# Point mutations in a minibinder against a 2'-5' RNA ligase

The target was the 2'-5' RNA ligase from Hyphomicrobiales.

Target sequence: MTETTSLHSVWLLAVPEEESRLSAEVETLSRRFGTPRYRPHATLAGDLPIDAAGLASRIGAVAGGHPALTLPVVAVETGAAYFRAFYVRLAATDALTALHAAVRTAAGADPAHPFLPHVSLAYGVPPGPARDTAQAHMQAGWADRPIRFDRIAVVRSADTIPIAQWTVLQEWRLSAPN

Starting minibinder: MERDEDLELTEEEEEFYRELTRVAQAHGPGASMRELMEEFLQILRGDYSEEEKLEKLRKLVERLKER

Every structure and binding effect described here was computed, and none was measured.

## The loop between the helices and helix 2

The first mutant was G30->H, in the binder loop joining helices 1 and 2, where the glycine made a backbone-to-backbone hydrogen bond with target T160. The result was a large predicted loss against the starting design. The mutant could not be placed reliably on the target, so there were no new contacts to read. Glycine can adopt backbone angles that are costly for other residues, and the loop may have needed that freedom to meet T160, or simply lacked room for a ring.

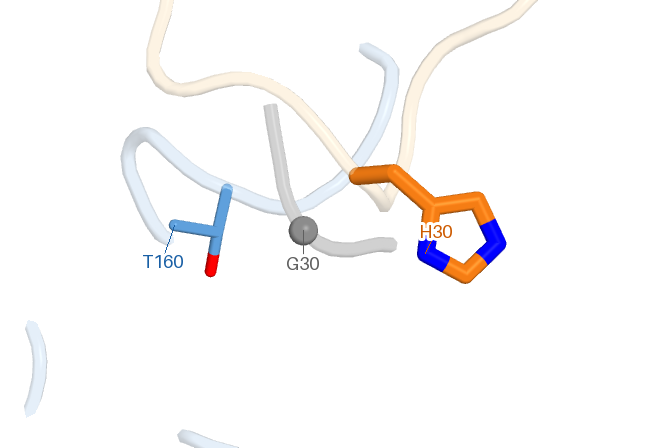
Binder G30->H beside target T160, with the old residue in gray, the new side chain in orange and the target in blue. Only one of the repeated predictions is pictured each time, with dashes for its possible hydrogen bonds; some don't hold up in repeat predictions, and the text doesn't count them.

Next came L41->Y in binder helix 2, where the leucine only grazed target A80. This mutant was far superior by the score and became the current lead. The tyrosine rested against A80, while binder D4, in the N-terminal loop, gained contact with target P127 and a salt bridge with target R131. The longer aromatic side chain probably closed a gap that leucine could not, although some of the benefit may have come through the new D4 contacts.

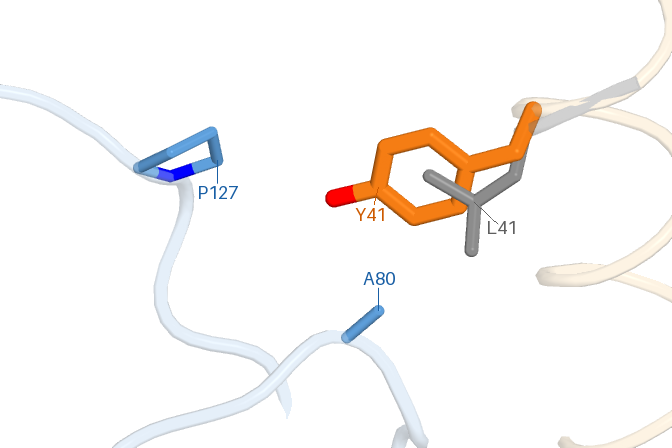
Binder L41->Y with target A80 and P127.

## The N-terminal loop and position 29

D4->L replaced that binder aspartate, which lay against target G79, A80 and P127 and paired with R131. The mutation was predicted to impair binding, and D4 stayed. Leucine kept only the A80 contact, and the binder shifted. Binder Q25 gained a hydrogen bond to target Y82, but three polar links disappeared: binder Y17 to the target V125 backbone, binder S32 to target D159, and binder R34 to target D47. The charge pair at position 4 may therefore have helped to position the whole binder.

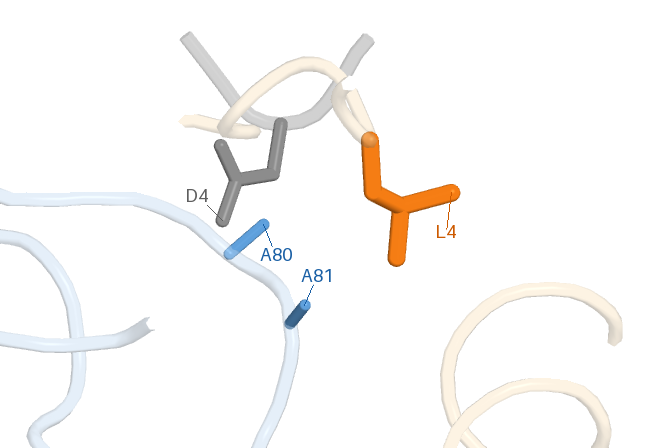
Binder D4->L with target A80 and A81, the old binder laid onto the new pose.

In the loop between the helices, P29->I changed a proline that sat against target P162 in the current lead. It was inferior by the score and was dropped. The isoleucine just brushed target M1. Farther away, binder E2 picked up target A81, while binder D4 lost its contacts with target A80 and P127. Losing the fit against P162 and loosening D4 could both have contributed in this background.

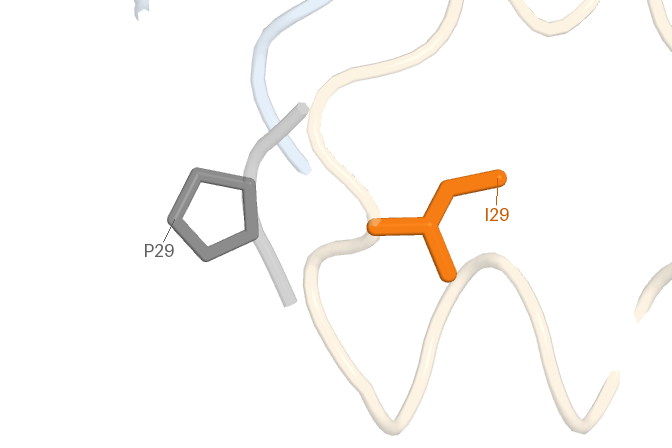
Binder P29->I, the old binder laid onto the new pose, with no target residue close enough to draw.

E5->K reversed a charge in the binder's N-terminal loop, at a glutamate that had only glancing contact with target T78 and R131. Predicted binding was essentially unchanged, and the current lead kept E5. Lysine skimmed the same two residues, though binder D4 lost its contact with target P127. Unlike its neighbor D4, position 5 seemed too loosely engaged for its charge to matter much, even with a target arginine nearby.

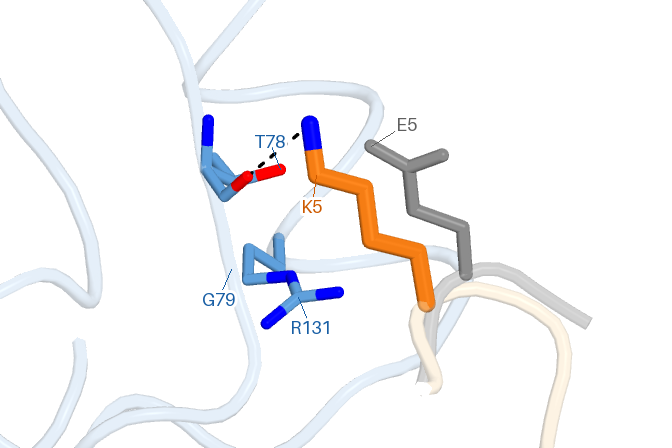
Binder E5->K with target T78, G79 and R131.

## The helix ends on either side of the loop

R34->S shortened a side chain near the start of binder helix 2. The arginine formed salt bridges with target D47 and D159, lay against F83 and D159, and hydrogen bonded to D159 through its backbone. The mutation was expected to hurt binding badly and was not kept. Serine made only faint contact with target Y82 and F83, and the binder took up a different pose. Arginine offers a long stem for packing and a broad, positively charged tip that can serve two carboxylates, and serine presumably could replace neither.

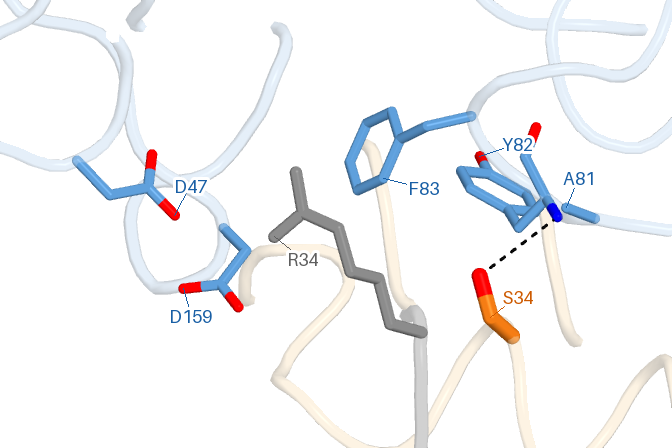
Binder R34->S with target D47, A81, Y82, F83 and D159.

Toward the end of binder helix 1, Q25->T replaced a glutamine that rested on target I163 and hydrogen bonded to its backbone. This was far inferior to the current lead by the score. No dependable bound arrangement emerged, so any explanation rests on chemistry alone. Threonine can form hydrogen bonds, but it was probably too short to reach the same backbone, and its branching near the main chain is also less comfortable in a helix.

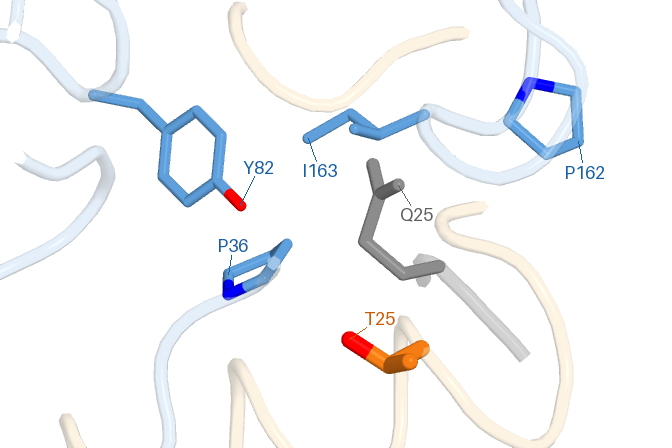
Binder Q25->T with target P36, Y82, P162 and I163.

Q25->M put a nonpolar side chain of similar length in place of the same glutamine and its bond to target I163. It too gave a large predicted loss. Methionine reached the target and settled against P36 and I163, but made no hydrogen bond. This suggested that reach and packing were not enough here, and that the amide itself mattered.

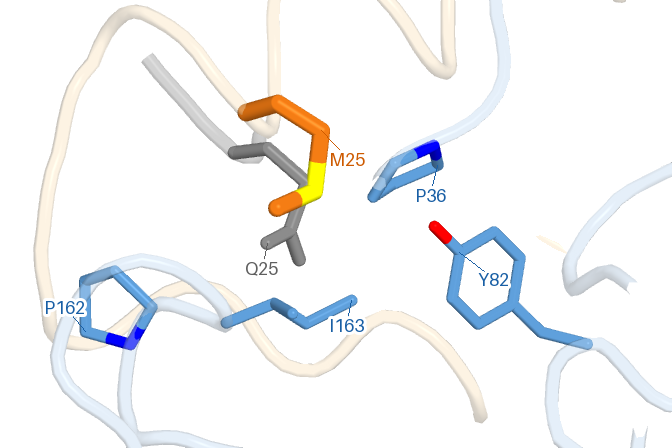
Binder Q25->M with target P36, Y82, P162 and I163.

## The N-terminus and helix 1

E2->D trimmed one methylene from a binder residue that only skirted target G79 and A80. The score showed no real difference, and E2 was retained. Aspartate had no persistent contact with the target. The glutamate had probably contributed little, leaving little to lose.

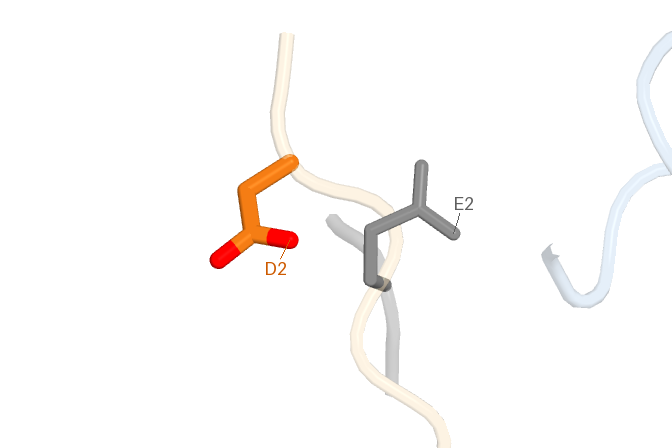
Binder E2->D, the old binder laid onto the new pose, with no target residue near enough to show.

R18->E reversed a charge in binder helix 1, where the arginine lightly touched target F33. It was predicted to impair binding severely and was discarded. The glutamate grazed target P126, binder Y17 lost its hydrogen bond to the target V125 backbone, and binder D4 lost contact with target P127. The arginine's own slight contact did not explain so large an effect. One possibility was that another negative charge on an already acidic helix disturbed the seating of neighboring Y17.

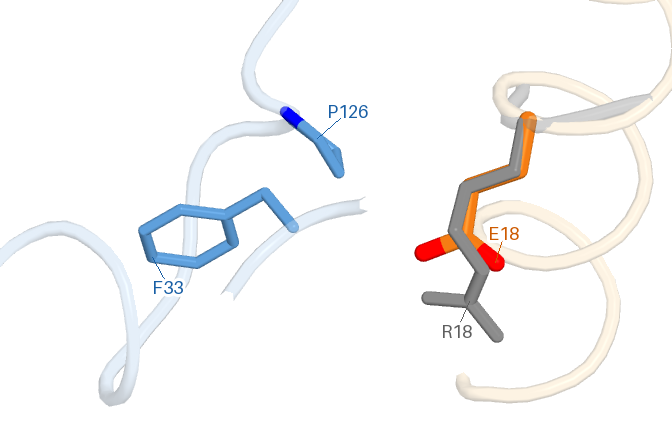
Binder R18->E with target F33 and P126.

Q25->D swapped the binder glutamine that bonded to the target I163 backbone for a short, acidic residue. Again the predicted loss was large, and Q25 remained. Aspartate lay against target P36 instead, and the pose shifted. Binder P29 gained contact with target T160 and binder M33 formed a backbone-to-backbone hydrogen bond with target D159, while binder D4 lost target P127. Together, the three replacements suggested that position 25 needed both length and a hydrogen-bonding tip, a combination that none of them supplied.

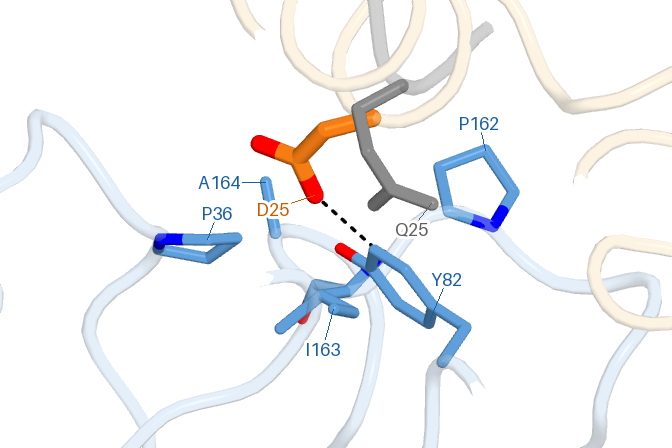
Binder Q25->D with target P36, Y82, P162, I163 and A164.

## The loop facing target D159 and T160

A31->I enlarged a binder loop residue that made only marginal contact with target D159 and T160. The outcome was a predicted gain, and this mutant, carrying both Y41 and I31, became the current lead. Isoleucine touched the same two residues just as lightly, so the contacts did not explain the improvement. A branched side chain might have restricted the loop to a useful shape, but that was only a guess.

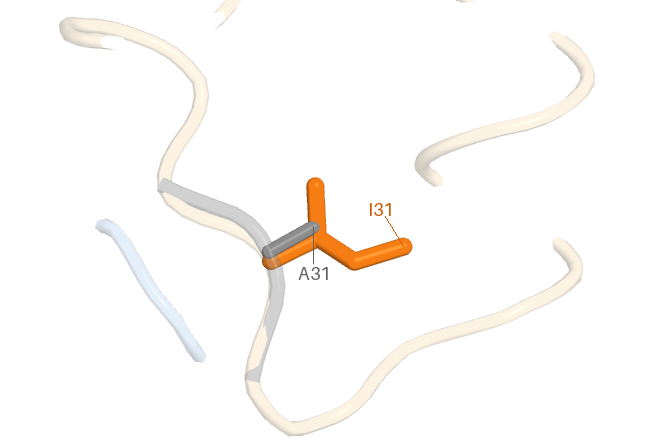
Binder A31->I, with no target residue close enough to draw.

One residue along, S32->N replaced the binder serine that hydrogen bonded to target D159. Compared with the new lead, it was expected to hurt binding, so serine stayed. Asparagine leaned on target T160 and no longer bonded to D159. The backbones of binder M33 and R34 also lost their hydrogen bonds to D159, and R34 lost its salt bridge with target D47. The small hydroxyl probably let the D159 carboxylate nestle against the start of helix 2, where backbone NH groups are free to donate hydrogen bonds, and the larger amide seemed to spoil that fit.

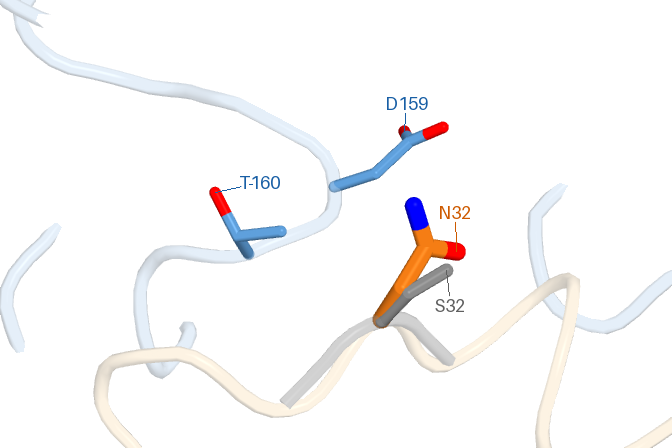
Binder S32->N with target D159 and T160.

P29->I was then tried in the lead containing I31, where the proline only brushed target T160, P162 and Q165. This time the mutant was about level by the score, and it was not carried forward. Isoleucine made firmer contact with target T4, P162 and Q165, apparently for no net benefit. The earlier replacement had removed a proline that sat more snugly on P162, which may explain why the same mutation cost more then.

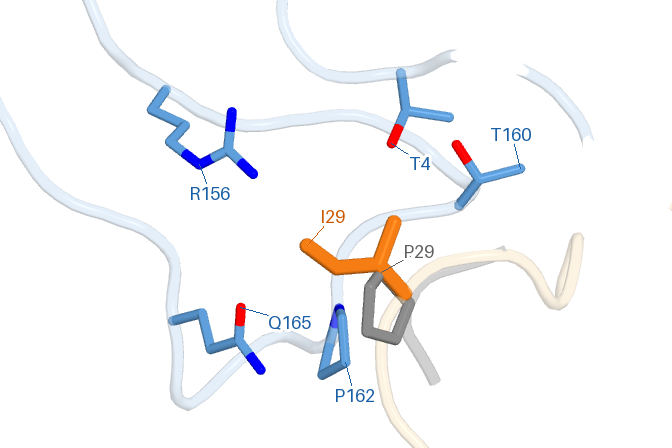
Binder P29->I with target T4, R156, T160, P162 and Q165.

## Helix positions near target A80 and P126

Y41->G removed the binder side chain that rested on target A80. The mutant was inferior by the score, and the current lead kept its tyrosine. Glycine had no lasting target contact, and binder Y17 lost both its packing and its backbone hydrogen bond with target V125. This agreed with the leucine comparison, in which bulk at position 41 seemed to support contacts beyond its own. Glycine may also have weakened helix 2.

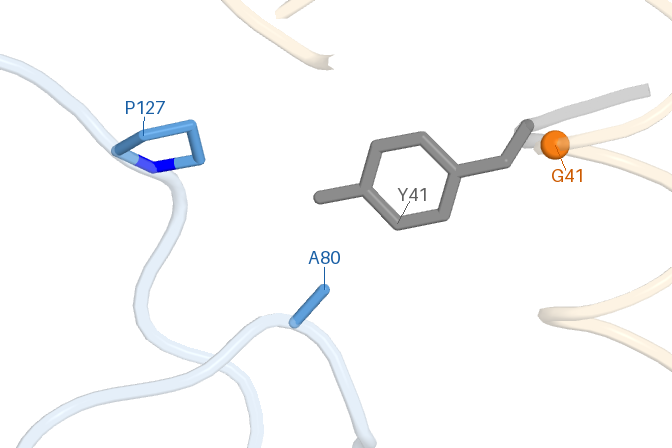
Binder Y41->G with target A80 and P127.

R18->L put a neutral, helix-friendly residue in place of the binder arginine, which in this lead skimmed target F33 and P126. Predicted binding hardly moved, and R18 was kept. Leucine sat against P126 without any evident advantage. Since the positive charge could be removed at little cost, the large predicted loss with glutamate more likely came from introducing an acid than from losing the arginine.

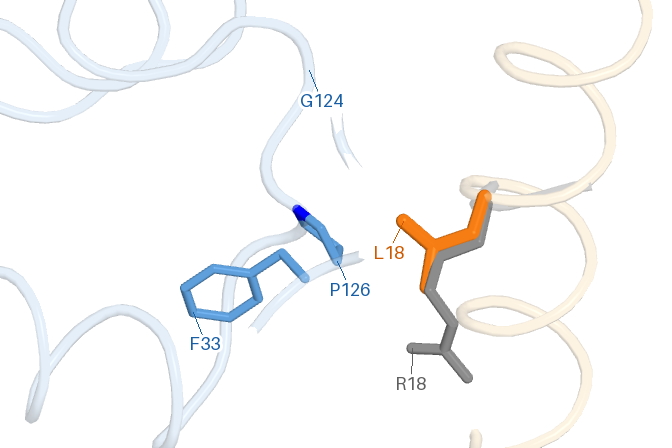
Binder R18->L with target F33, G124 and P126.

## The whole interface

The best design overall carried L41->Y and A31->I. It was far superior to the starting design by the score, and its interface was predicted with confidence.

Final minibinder: MERDEDLELTEEEEEFYRELTRVAQAHGPGISMRELMEEFYQILRGDYSEEEKLEKLRKLVERLKER

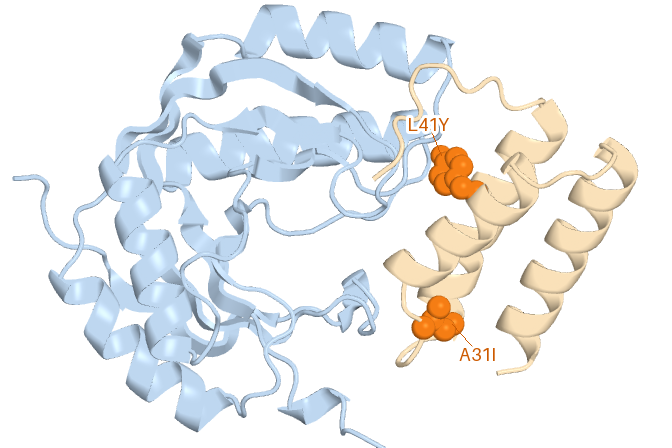
The whole final complex, with the target in pale blue, the binder in pale orange and the side chains from L41->Y and A31->I as orange spheres.

The predictions favored a precise polar fit around the binder's central loop. That meant glutamine at 25 to reach the target I163 backbone, glycine at 30 against target T160, a small hydroxyl at 32 for target D159, and arginine at 34 to bridge target D47 and D159. Isoleucine was preferred over alanine at 31, for reasons the contacts did not reveal.

Elsewhere they favored a large aromatic residue at binder position 41 against target A80, and an aspartate at 4 paired with target R131. Binder T21, M33 and M37 covered target Y82, with M33 also on F83, while binder L9, E14 and Y17 lined the target stretch from G124 to P127. Those six positions were never mutated, so their preferences remained untested.

The changes tried at binder positions 2 and 5 made little difference, and extra hydrophobic contact at 18 or 29 brought no predicted gain. By these predictions, the things to avoid were an acid at 18, a bulkier residue at 30 or 32, a short or nonpolar replacement at 25, a smaller side chain at 41, and the loss of the salt-bridging residues at 4 and 34.